# Designing an antibody Fv against an acyl carrier protein

The target was an acyl carrier protein from Actinomycetota.

Target sequence: MTTVAEPAQLHDLIADVLDLDPGTVTDADTPATLPAWTSLRHLQLVVTLEEVYAVSFAYEEVRDVPSIGFLRDLLRGKGAAV

Starting Fv, numbered sequentially along each chain: VH: EVQLEQSGAELMKPGASVKISCKATGYTLTDYPLEWIKQRPGHSLEWIGEIAFLYGKIYYNEKVKGKVTFTADASSNTAYMQLSSLTSEDSAVYYCARNFGQASYWGQGTTLTVSS VL: DIELTQSPATLSVTPGDSVSLSCRASQSIKSFLHWYQQKSHESPRLLIKYASISMSGIPSRFSGSGSGTDFTLSINSVETEDFGVYFCQQLGKFPLTFGGGTKLDIK

Predicted complex (target, then binder):
């Protein structure tokens, strides 16, 4: 069963994991642009995304990411409604 | 300030083993993935592999399986790469690097020379 | 393994010239390409992540573009400190691999 998610829902989920204010992240953001996006929070995010969207990631897919937009596309490719 | 300090140059005989160290200062080593990279003189860079500490995983380039072992000592905040059964093909500069996130940190390099 | 082909192998320029360095992948790596600069006797320096994201502290004259298999590093108005070797690295699939390098020389 694919979970239906609004675009703002993904951003709010990510902002929450990164301990950032709602509405402060964009599809252009990445660990290279956000100081709050530490390696530990990145792992927490990966685990959270796997649980919320019922998907699995290989390490090489998510060891780092070029953008939140890329994460959205990766989630879509795995059947998530983001 | 984040720094990666590597052990000094090594001159070794074929068939021996060597252990190269990479000491992290300014951060907790095990909080970030650490990469190891090889560069032979006049050649490009070659990825040896990566320790993904938080994931509990080690990834080796298939070309170096059986030759290379990654370890770390959390109490000394130091990572190690051991190379075994050395040949002249192992003569190179070896780097450790932390590239996740906003900044990139590289060790100064360790030169390994293997000669008969 | 994914092969990266850099061209040209050597590029000779006068300070002030603008240049483009090419990196081509043997298969699509989407945007998973990094650019490094290495000066003589130094460790590599990461300039650009994911084809186009400049690292903190990198001069604005450096920019990256491309996706899929064709990637470009552009240097507007080359300065004397920019001479050295430039490598691309793909991060789309293990093992991570590097291109052969482009040497940027003074004319």
């Amino acid at each position: 069963m694919t979970t239906v998610a609004e675009p703002a829902q993904l951003h709010d989920l990510i902002a929450d994991v990164l301990d950032l204010d709602p509405g402060t992240v964009t599809d252009a953001d990445t660990p290279a642009t956000l100081p709050a996006w530490t390696s530990l929070r990145h792992l927490q995010l990966v685990v959270t995304l796997e649980e919320v969207y019922a998907v699995s990631f290989a390490y090489e897919e998510v060891r780092d990411v070029p953008s939140i937009g890329f994460l959205r596309d990766l989630l879509r490719g795995k059947g998530a409604a983001v | 300030e984040v720094q990666l300090e590597q052990s000094g140059a090594e001159l070794m005989k074929p068939g021996a083993s060597v252990k190269i160290s990479c000491k992290a200062t300014g951060y907790t080593l095990t909080d970030y993935p650490l990469e190891w990279i090889k560069q032979r003189p006049g050649h490009s860079l070659e990825w040896i592999g990566e320790i993904a500490f938080l994931y509990g995983k080690i990834y080796y380039n298939e070309k170096v399986k059986g030759k290379v072992t990654f370890t770390a000592d959390a109490s000394s905040n130091t990572a190690y790469m051991q190379l075994s059964s050395l040949t002249s093909e192992d003569s190179a500069v070896y780097y450790c690097a932390r590239n996740f996130g906003q900044a990139s940190y590289w060790g100064q390099g360790t030169t390994l020379t293997v000669s008969s | 393994d994914i092969e990266l082909t850099q061209s040209p192998a050597t590029l000779s320029v006068t300070p002030g010239d603008s240049v483009s360095l090419s990196c081509r992948a043997s298969q699509s790596i989407k945007s998973f390409l990094h650019w490094y600069q290495q000066k003589s006797h130094e460790s590599p320096r990461l300039l650009i992540k994911y084809a186009s994201i400049s690292m903190s502290g990198i001069p604005s004259r450096f920019s990256g573009s491309g996706s899929g298999t064709d990637f470009t590093l552009s240097i507007n108005s080359v300065e004397t400190e920019d001479f050295g070797v430039y490598f691309c690295q793909q991060l789309g699939k293990f093992p991570l691999t590097f291109g052969g390098g482009t040497k940027l020389d003074i004319k």

All structures and binding effects described here were predicted by computation, and none was measured.

## 1. Light-chain F94W

The first mutant enlarged light-chain F94, a CDR-L3 residue with no steady target contact. It was expected to bind about as well as the starting design, and the edit was dropped. The tryptophan reached target T38 and L40, but this extra packing apparently added little.

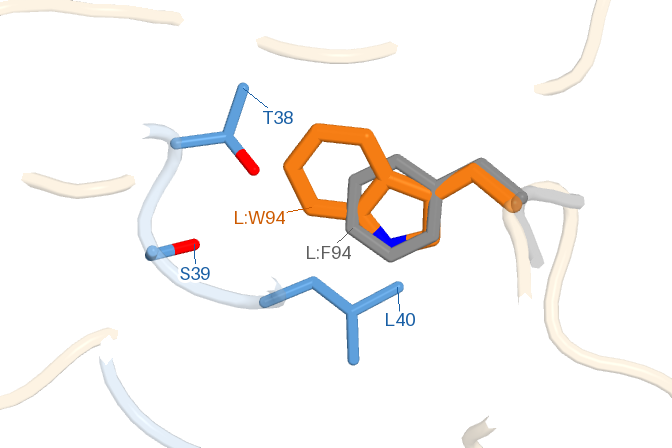
Light-chain F94W near target T38, S39 and L40, with the old side chain gray, the new one orange and target residues blue. Only one of the repeated predictions is pictured each time, with dashes for its possible hydrogen bonds; the text follows the consensus of the predictions, so the two can differ.

## 2. Heavy-chain E50Y and G101V

Neither heavy-chain E50 in CDR-H2 nor G101 in CDR-H3 touched the target consistently. Replacing them with tyrosine and valine gave what was expected to be a far weaker binder than the starting design, which stayed in place. No reliable pose emerged, so contacts could not explain the loss or assign it to either edit.

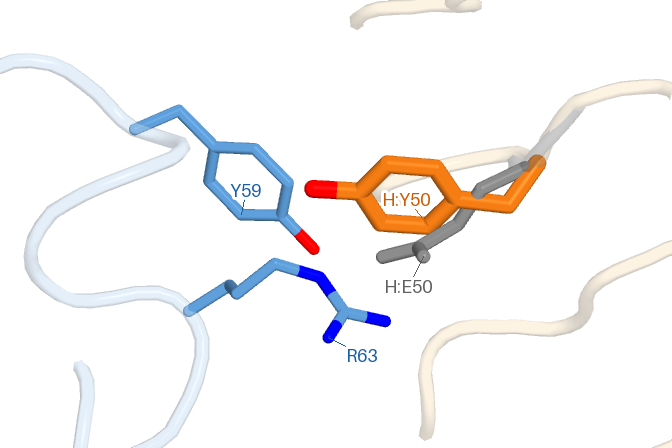
Heavy-chain E50Y laid onto the earlier pose, beside target Y59 and R63.

## 3. Heavy-chain F100H and light-chain L96F

Heavy-chain F100 in CDR-H3 rested on target S39, while light-chain L96 in CDR-L3 had no stable contact. This mutant was expected to be a weaker binder and was discarded.

In a shifted pose, the histidine hydrogen-bonded to the backbone of target R63 and lay against D64, and the new phenylalanine met target E60 and R63. Light-chain F32 and Y50 also gained contacts. These additions did not account for the decline.

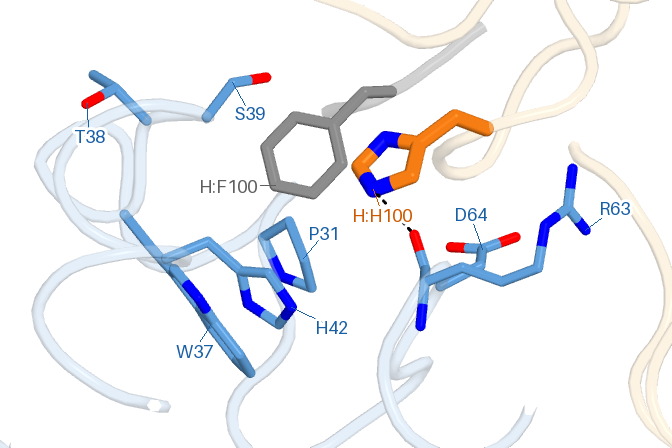
Heavy-chain F100H among target S39, H42, R63 and D64.

## 4. Light-chain Y50R

This edit put a positive charge in CDR-L2, where light-chain Y50 had no lasting hold on the target. A weaker binder than the starting design was expected, so the tyrosine stayed. The pose moved and the arginine settled against target V47, a nonpolar residue that probably offered its charge little.

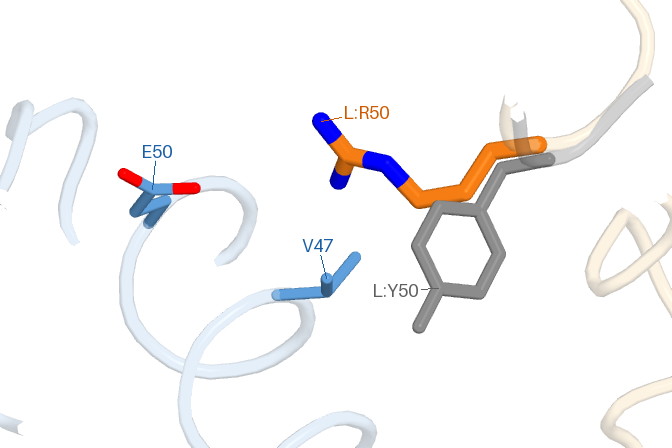
Light-chain Y50R near target V47 and E50.

## 5. Heavy-chain G101F, Q102Y and A103E

Three neighboring CDR-H3 residues changed together, none of them previously in steady contact with the target. The mutant was expected to be a stronger binder and became the best design so far, carrying all three edits forward.

The pose shifted. Heavy-chain F101 packed against target P31, H42, D64 and V65. Heavy-chain Y102 covered target T30, P31, A32 and P66 and hydrogen-bonded to the P66 backbone, while heavy-chain E103 found no regular partner. The rings plausibly suited these target loops, where prolines and valine offer nonpolar surface, although no edit was tested alone.

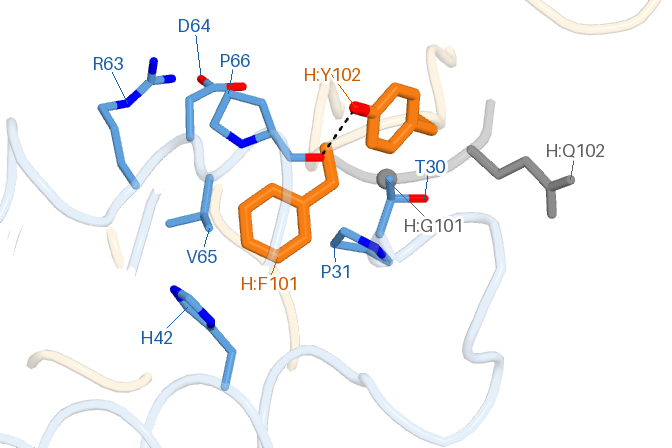
Heavy-chain G101F and Q102Y with target T30, P31, H42, D64, V65 and P66.

## 6. Heavy-chain A52L and F100M, light-chain L96F

Heavy-chain A52 in CDR-H2 touched target Y59, heavy-chain F100 touched target S39, and light-chain L96 grazed target R63. With all three replaced, the expected binding was about level with the best design so far, and none of the edits was kept.

The leucine stayed on target Y59, the methionine spanned target S39 and H42, and the phenylalanine met target Y59 and E60. Elsewhere, heavy-chain P33 and N99 picked up target R63, but light-chain F94 lost it and heavy-chain F101 lost target D64. Gains and losses may have cancelled.

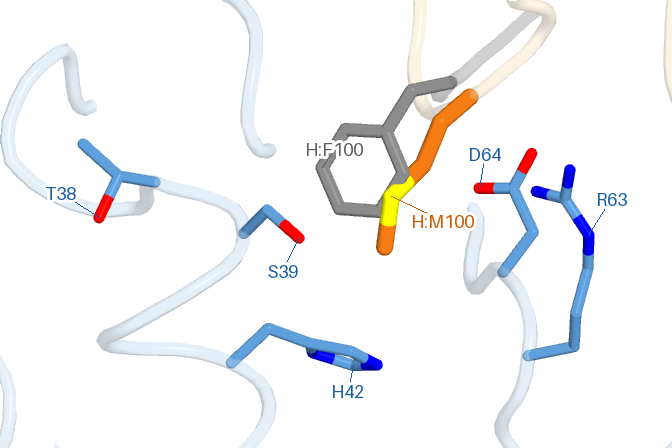
Heavy-chain F100M near target S39, H42, R63 and D64.

## 7. Light-chain K93R

Light-chain K93, in CDR-L3 and without a steady contact, became arginine. The mutant was expected to be neither a stronger nor a weaker binder, so lysine remained. The arginine only brushed target E60, and an edit that preserved the charge at the rim probably had little to offer.

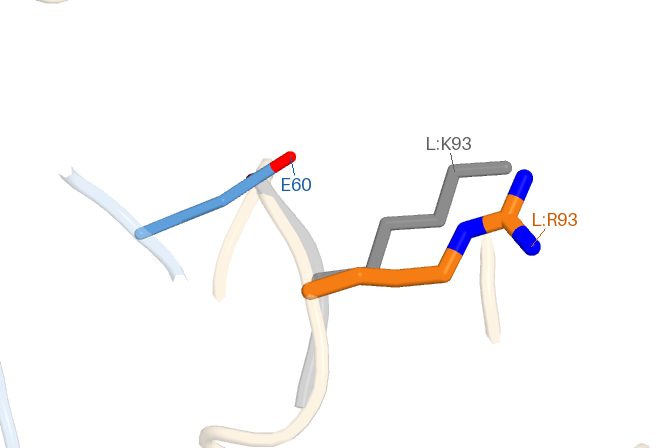
Light-chain K93R beside target E60.

## 8. Heavy-chain E50Y and Y59W

In the best design so far, heavy-chain E50 formed a salt bridge with target R63 and both packed against and hydrogen-bonded to target Y59. Heavy-chain Y59, also in CDR-H2, leaned on that same target tyrosine. Changing both produced an expected far weaker binder, which was set aside.

Heavy-chain Y50 contacted target Y59 and hydrogen-bonded to E60, but could not form a salt bridge, and heavy-chain W59 lost contact. Heavy-chain E35 took up bonds to target Y59 and R63, while heavy-chain D31, L54 and Y55 lost contacts with the target helix bearing S39 and L43. The missing charge, the added bulk or both may have unsettled the fit.

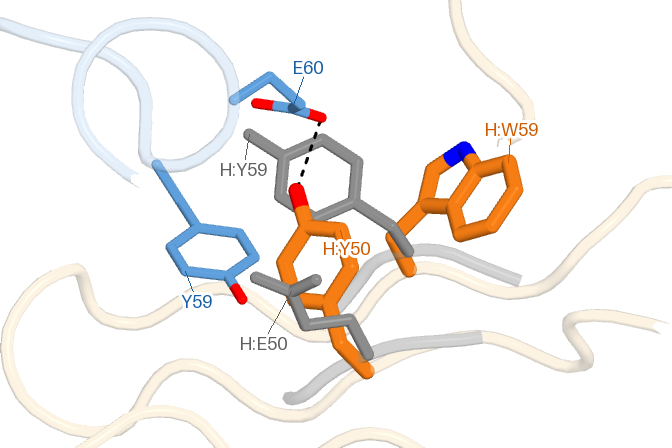
Heavy-chain E50Y and Y59W with target Y59 and E60.

## 9. Heavy-chain Y55I

Heavy-chain Y55 in CDR-H2 lay against target L43 and Y59. The isoleucine mutant was expected to be a comparable binder and was not adopted. It touched the same residues, suggesting that this spot needed hydrophobic contact more than a ring or hydroxyl.

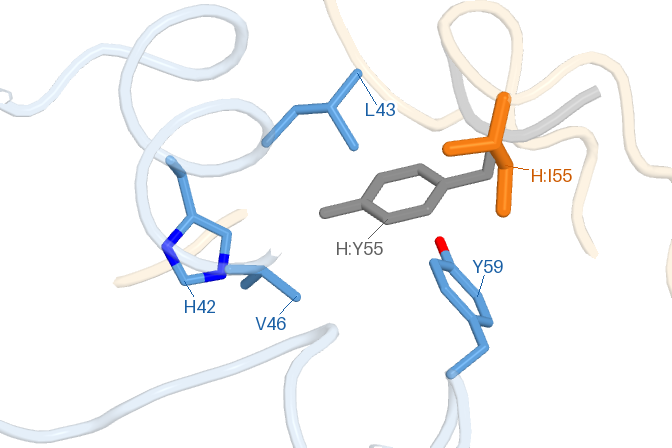
Heavy-chain Y55I near target H42, L43, V46 and Y59.

## 10. Light-chain L91V

Light-chain L91 in CDR-L3 made only glancing contact with target R63 and D64. Shortening it to valine gave an expected stronger binder, which took over as the best design so far. The valine's contacts were just as faint and did not explain the gain. Possibly the smaller side chain eased crowding near this charged target loop.

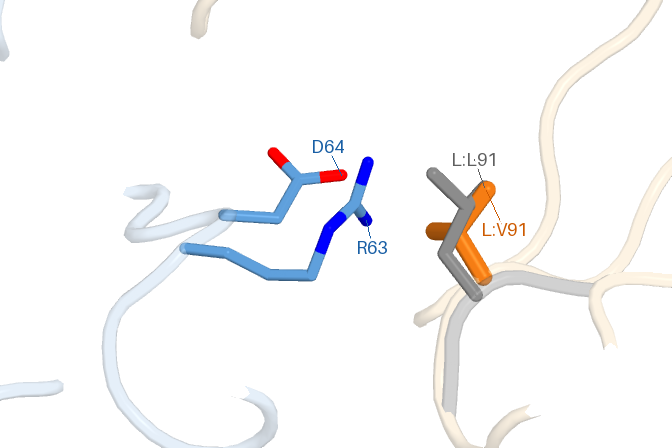
Light-chain L91V beside target R63 and D64.

## 11. Heavy-chain Y32L

This edit replaced the ring of heavy-chain Y32, which packed on target S39 from CDR-H1. The result was expected to be a weaker binder and was not kept.

Leucine still reached target S39, and heavy-chain E35 gained a salt bridge to target R63. However, heavy-chain L54 came off target L40, and heavy-chain Y102 stopped packing on target P66. The original ring may have helped position the neighboring loops.

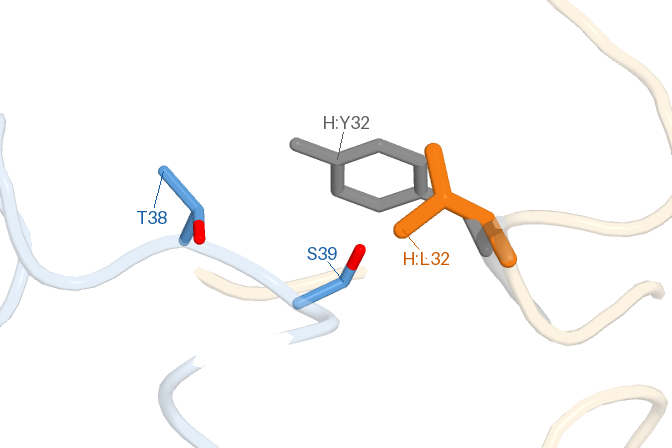
Heavy-chain Y32L near target T38 and S39.

## 12. Heavy-chain F101Y and light-chain H34T

Heavy-chain F101 sat among target P31, H42, R63, D64 and V65, and light-chain H34 in CDR-L1 hydrogen-bonded to target D64. This mutant was expected to be a much weaker binder than the best design so far, so both original residues stayed.

The tyrosine hydrogen-bonded to target W37 and H42, and through its backbone to D64, but no longer packed on R63 or V65. The shorter threonine lost the bond to target D64. Either a hydroxyl in a snug site or the lost histidine bond could have been responsible.

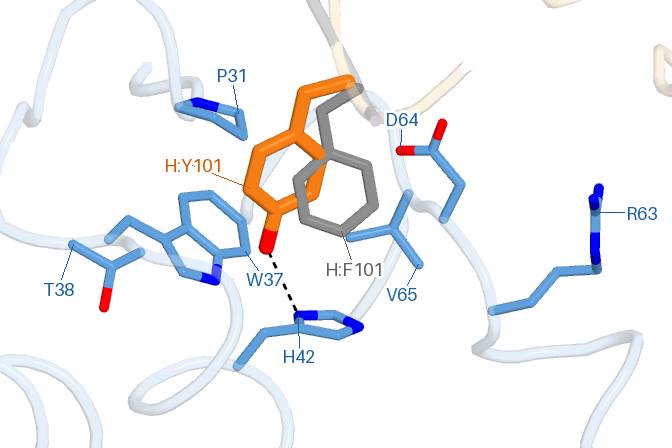
Heavy-chain F101Y among target P31, W37, H42, D64 and V65.

## 13. Light-chain Y50K

By this stage, light-chain Y50 hydrogen-bonded to target D64 and packed against D64 and P66. With lysine there, the Fv was expected to be a far weaker binder, and the edit was rejected. The pose was different, with the lysine merely skimming target V47. As with arginine earlier, a flexible positive side chain seemed a poor substitute for the ring.

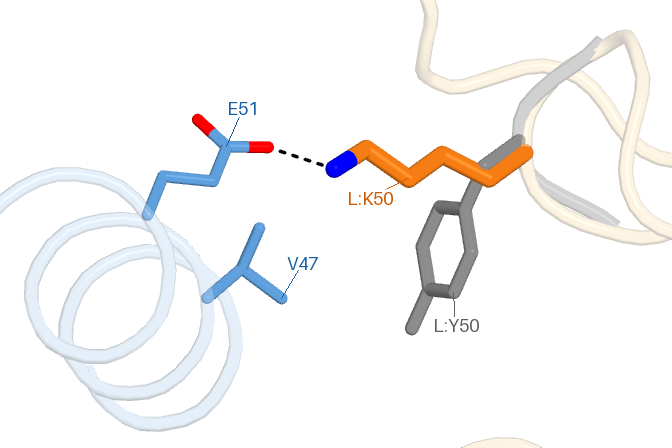
Light-chain Y50K near target V47 and E51.

## 14. Heavy-chain F100H and S104D

Both edits fell in CDR-H3, where heavy-chain F100 packed on target T38 and S39 and heavy-chain S104 had no steady contact. Together they yielded an expected stronger binder, the new best design so far.

The histidine hydrogen-bonded to target R63 and packed against R63 and D64, while the aspartate made no consistent contact. Heavy-chain F101 extended to target S39, and heavy-chain E35 formed a salt bridge with target R63. A polar ring may have suited this charged loop. Yet F100H had also been part of the less successful third mutant, so any benefit probably depended on its surroundings, and S104D may have contributed.

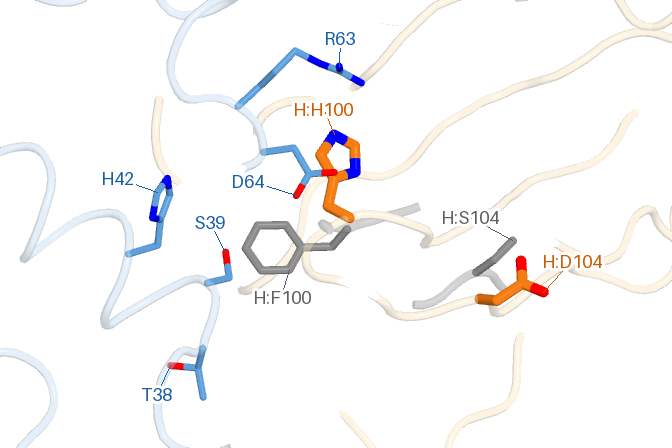
Heavy-chain F100H and S104D, with target T38, S39, R63 and D64.

## 15. Heavy-chain Y32H and E50F

Heavy-chain Y32 rested on target S39, and heavy-chain E50 still engaged target Y59 and R63. A far weaker binder was expected from this pair of edits, and neither was retained. The mutant had no trustworthy pose to interpret. Every mutant with an aromatic at heavy-chain 50 fared much worse, hinting that the glutamate mattered, though each carried a second edit.

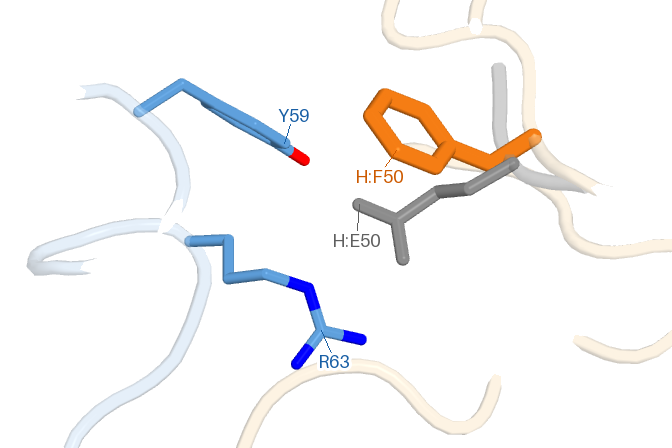
Heavy-chain E50F laid onto the earlier pose, beside target Y59 and R63.

## The final design

The best design overall was mutant 14, with heavy-chain F100H, G101F, Q102Y, A103E and S104D and light-chain L91V. It was expected to be a far stronger binder than the starting design, and its interface was predicted with confidence.

Final sequence: VH: EVQLEQSGAELMKPGASVKISCKATGYTLTDYPLEWIKQRPGHSLEWIGEIAFLYGKIYYNEKVKGKVTFTADASSNTAYMQLSSLTSEDSAVYYCARNHFYEDYWGQGTTLTVSS VL: DIELTQSPATLSVTPGDSVSLSCRASQSIKSFLHWYQQKSHESPRLLIKYASISMSGIPSRFSGSGSGTDFTLSINSVETEDFGVYFCQQVGKFPLTFGGGTKLDIK

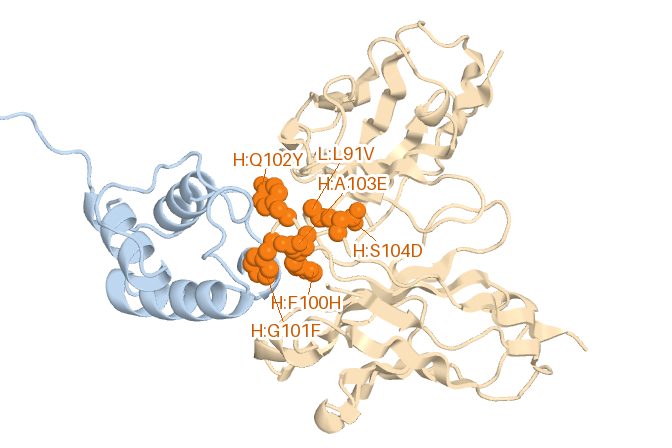
The final complex, with the target pale blue, the binder pale orange and side chains that differ from the start as orange spheres.

## What the predictions favored

The predictions favored aromatic rings at heavy-chain 101 and 102, covering the target loops around P31, V65 and P66. They also favored charged and polar partners for target R63 and D64. Heavy-chain E35, E50 and H100 engaged R63, while light-chain framework residue K49 and light-chain Y50 engaged D64.

Target L40, L43 and Y59 took hydrophobic packing from CDR-H2, where heavy-chain 55 accepted tyrosine or isoleucine. Light-chain F94 lay over target Y59, E60 and R63, and light-chain F32 met target F70. Tyrosine was preferred to leucine at heavy-chain 32, and valine to leucine at light-chain 91.

The predictions argued against positive side chains at light-chain 50 and, less conclusively, against aromatics at heavy-chain 50. Heavy-chain F101Y paired with light-chain H34T was also disfavored. Extra contacts alone did not reliably improve predicted binding.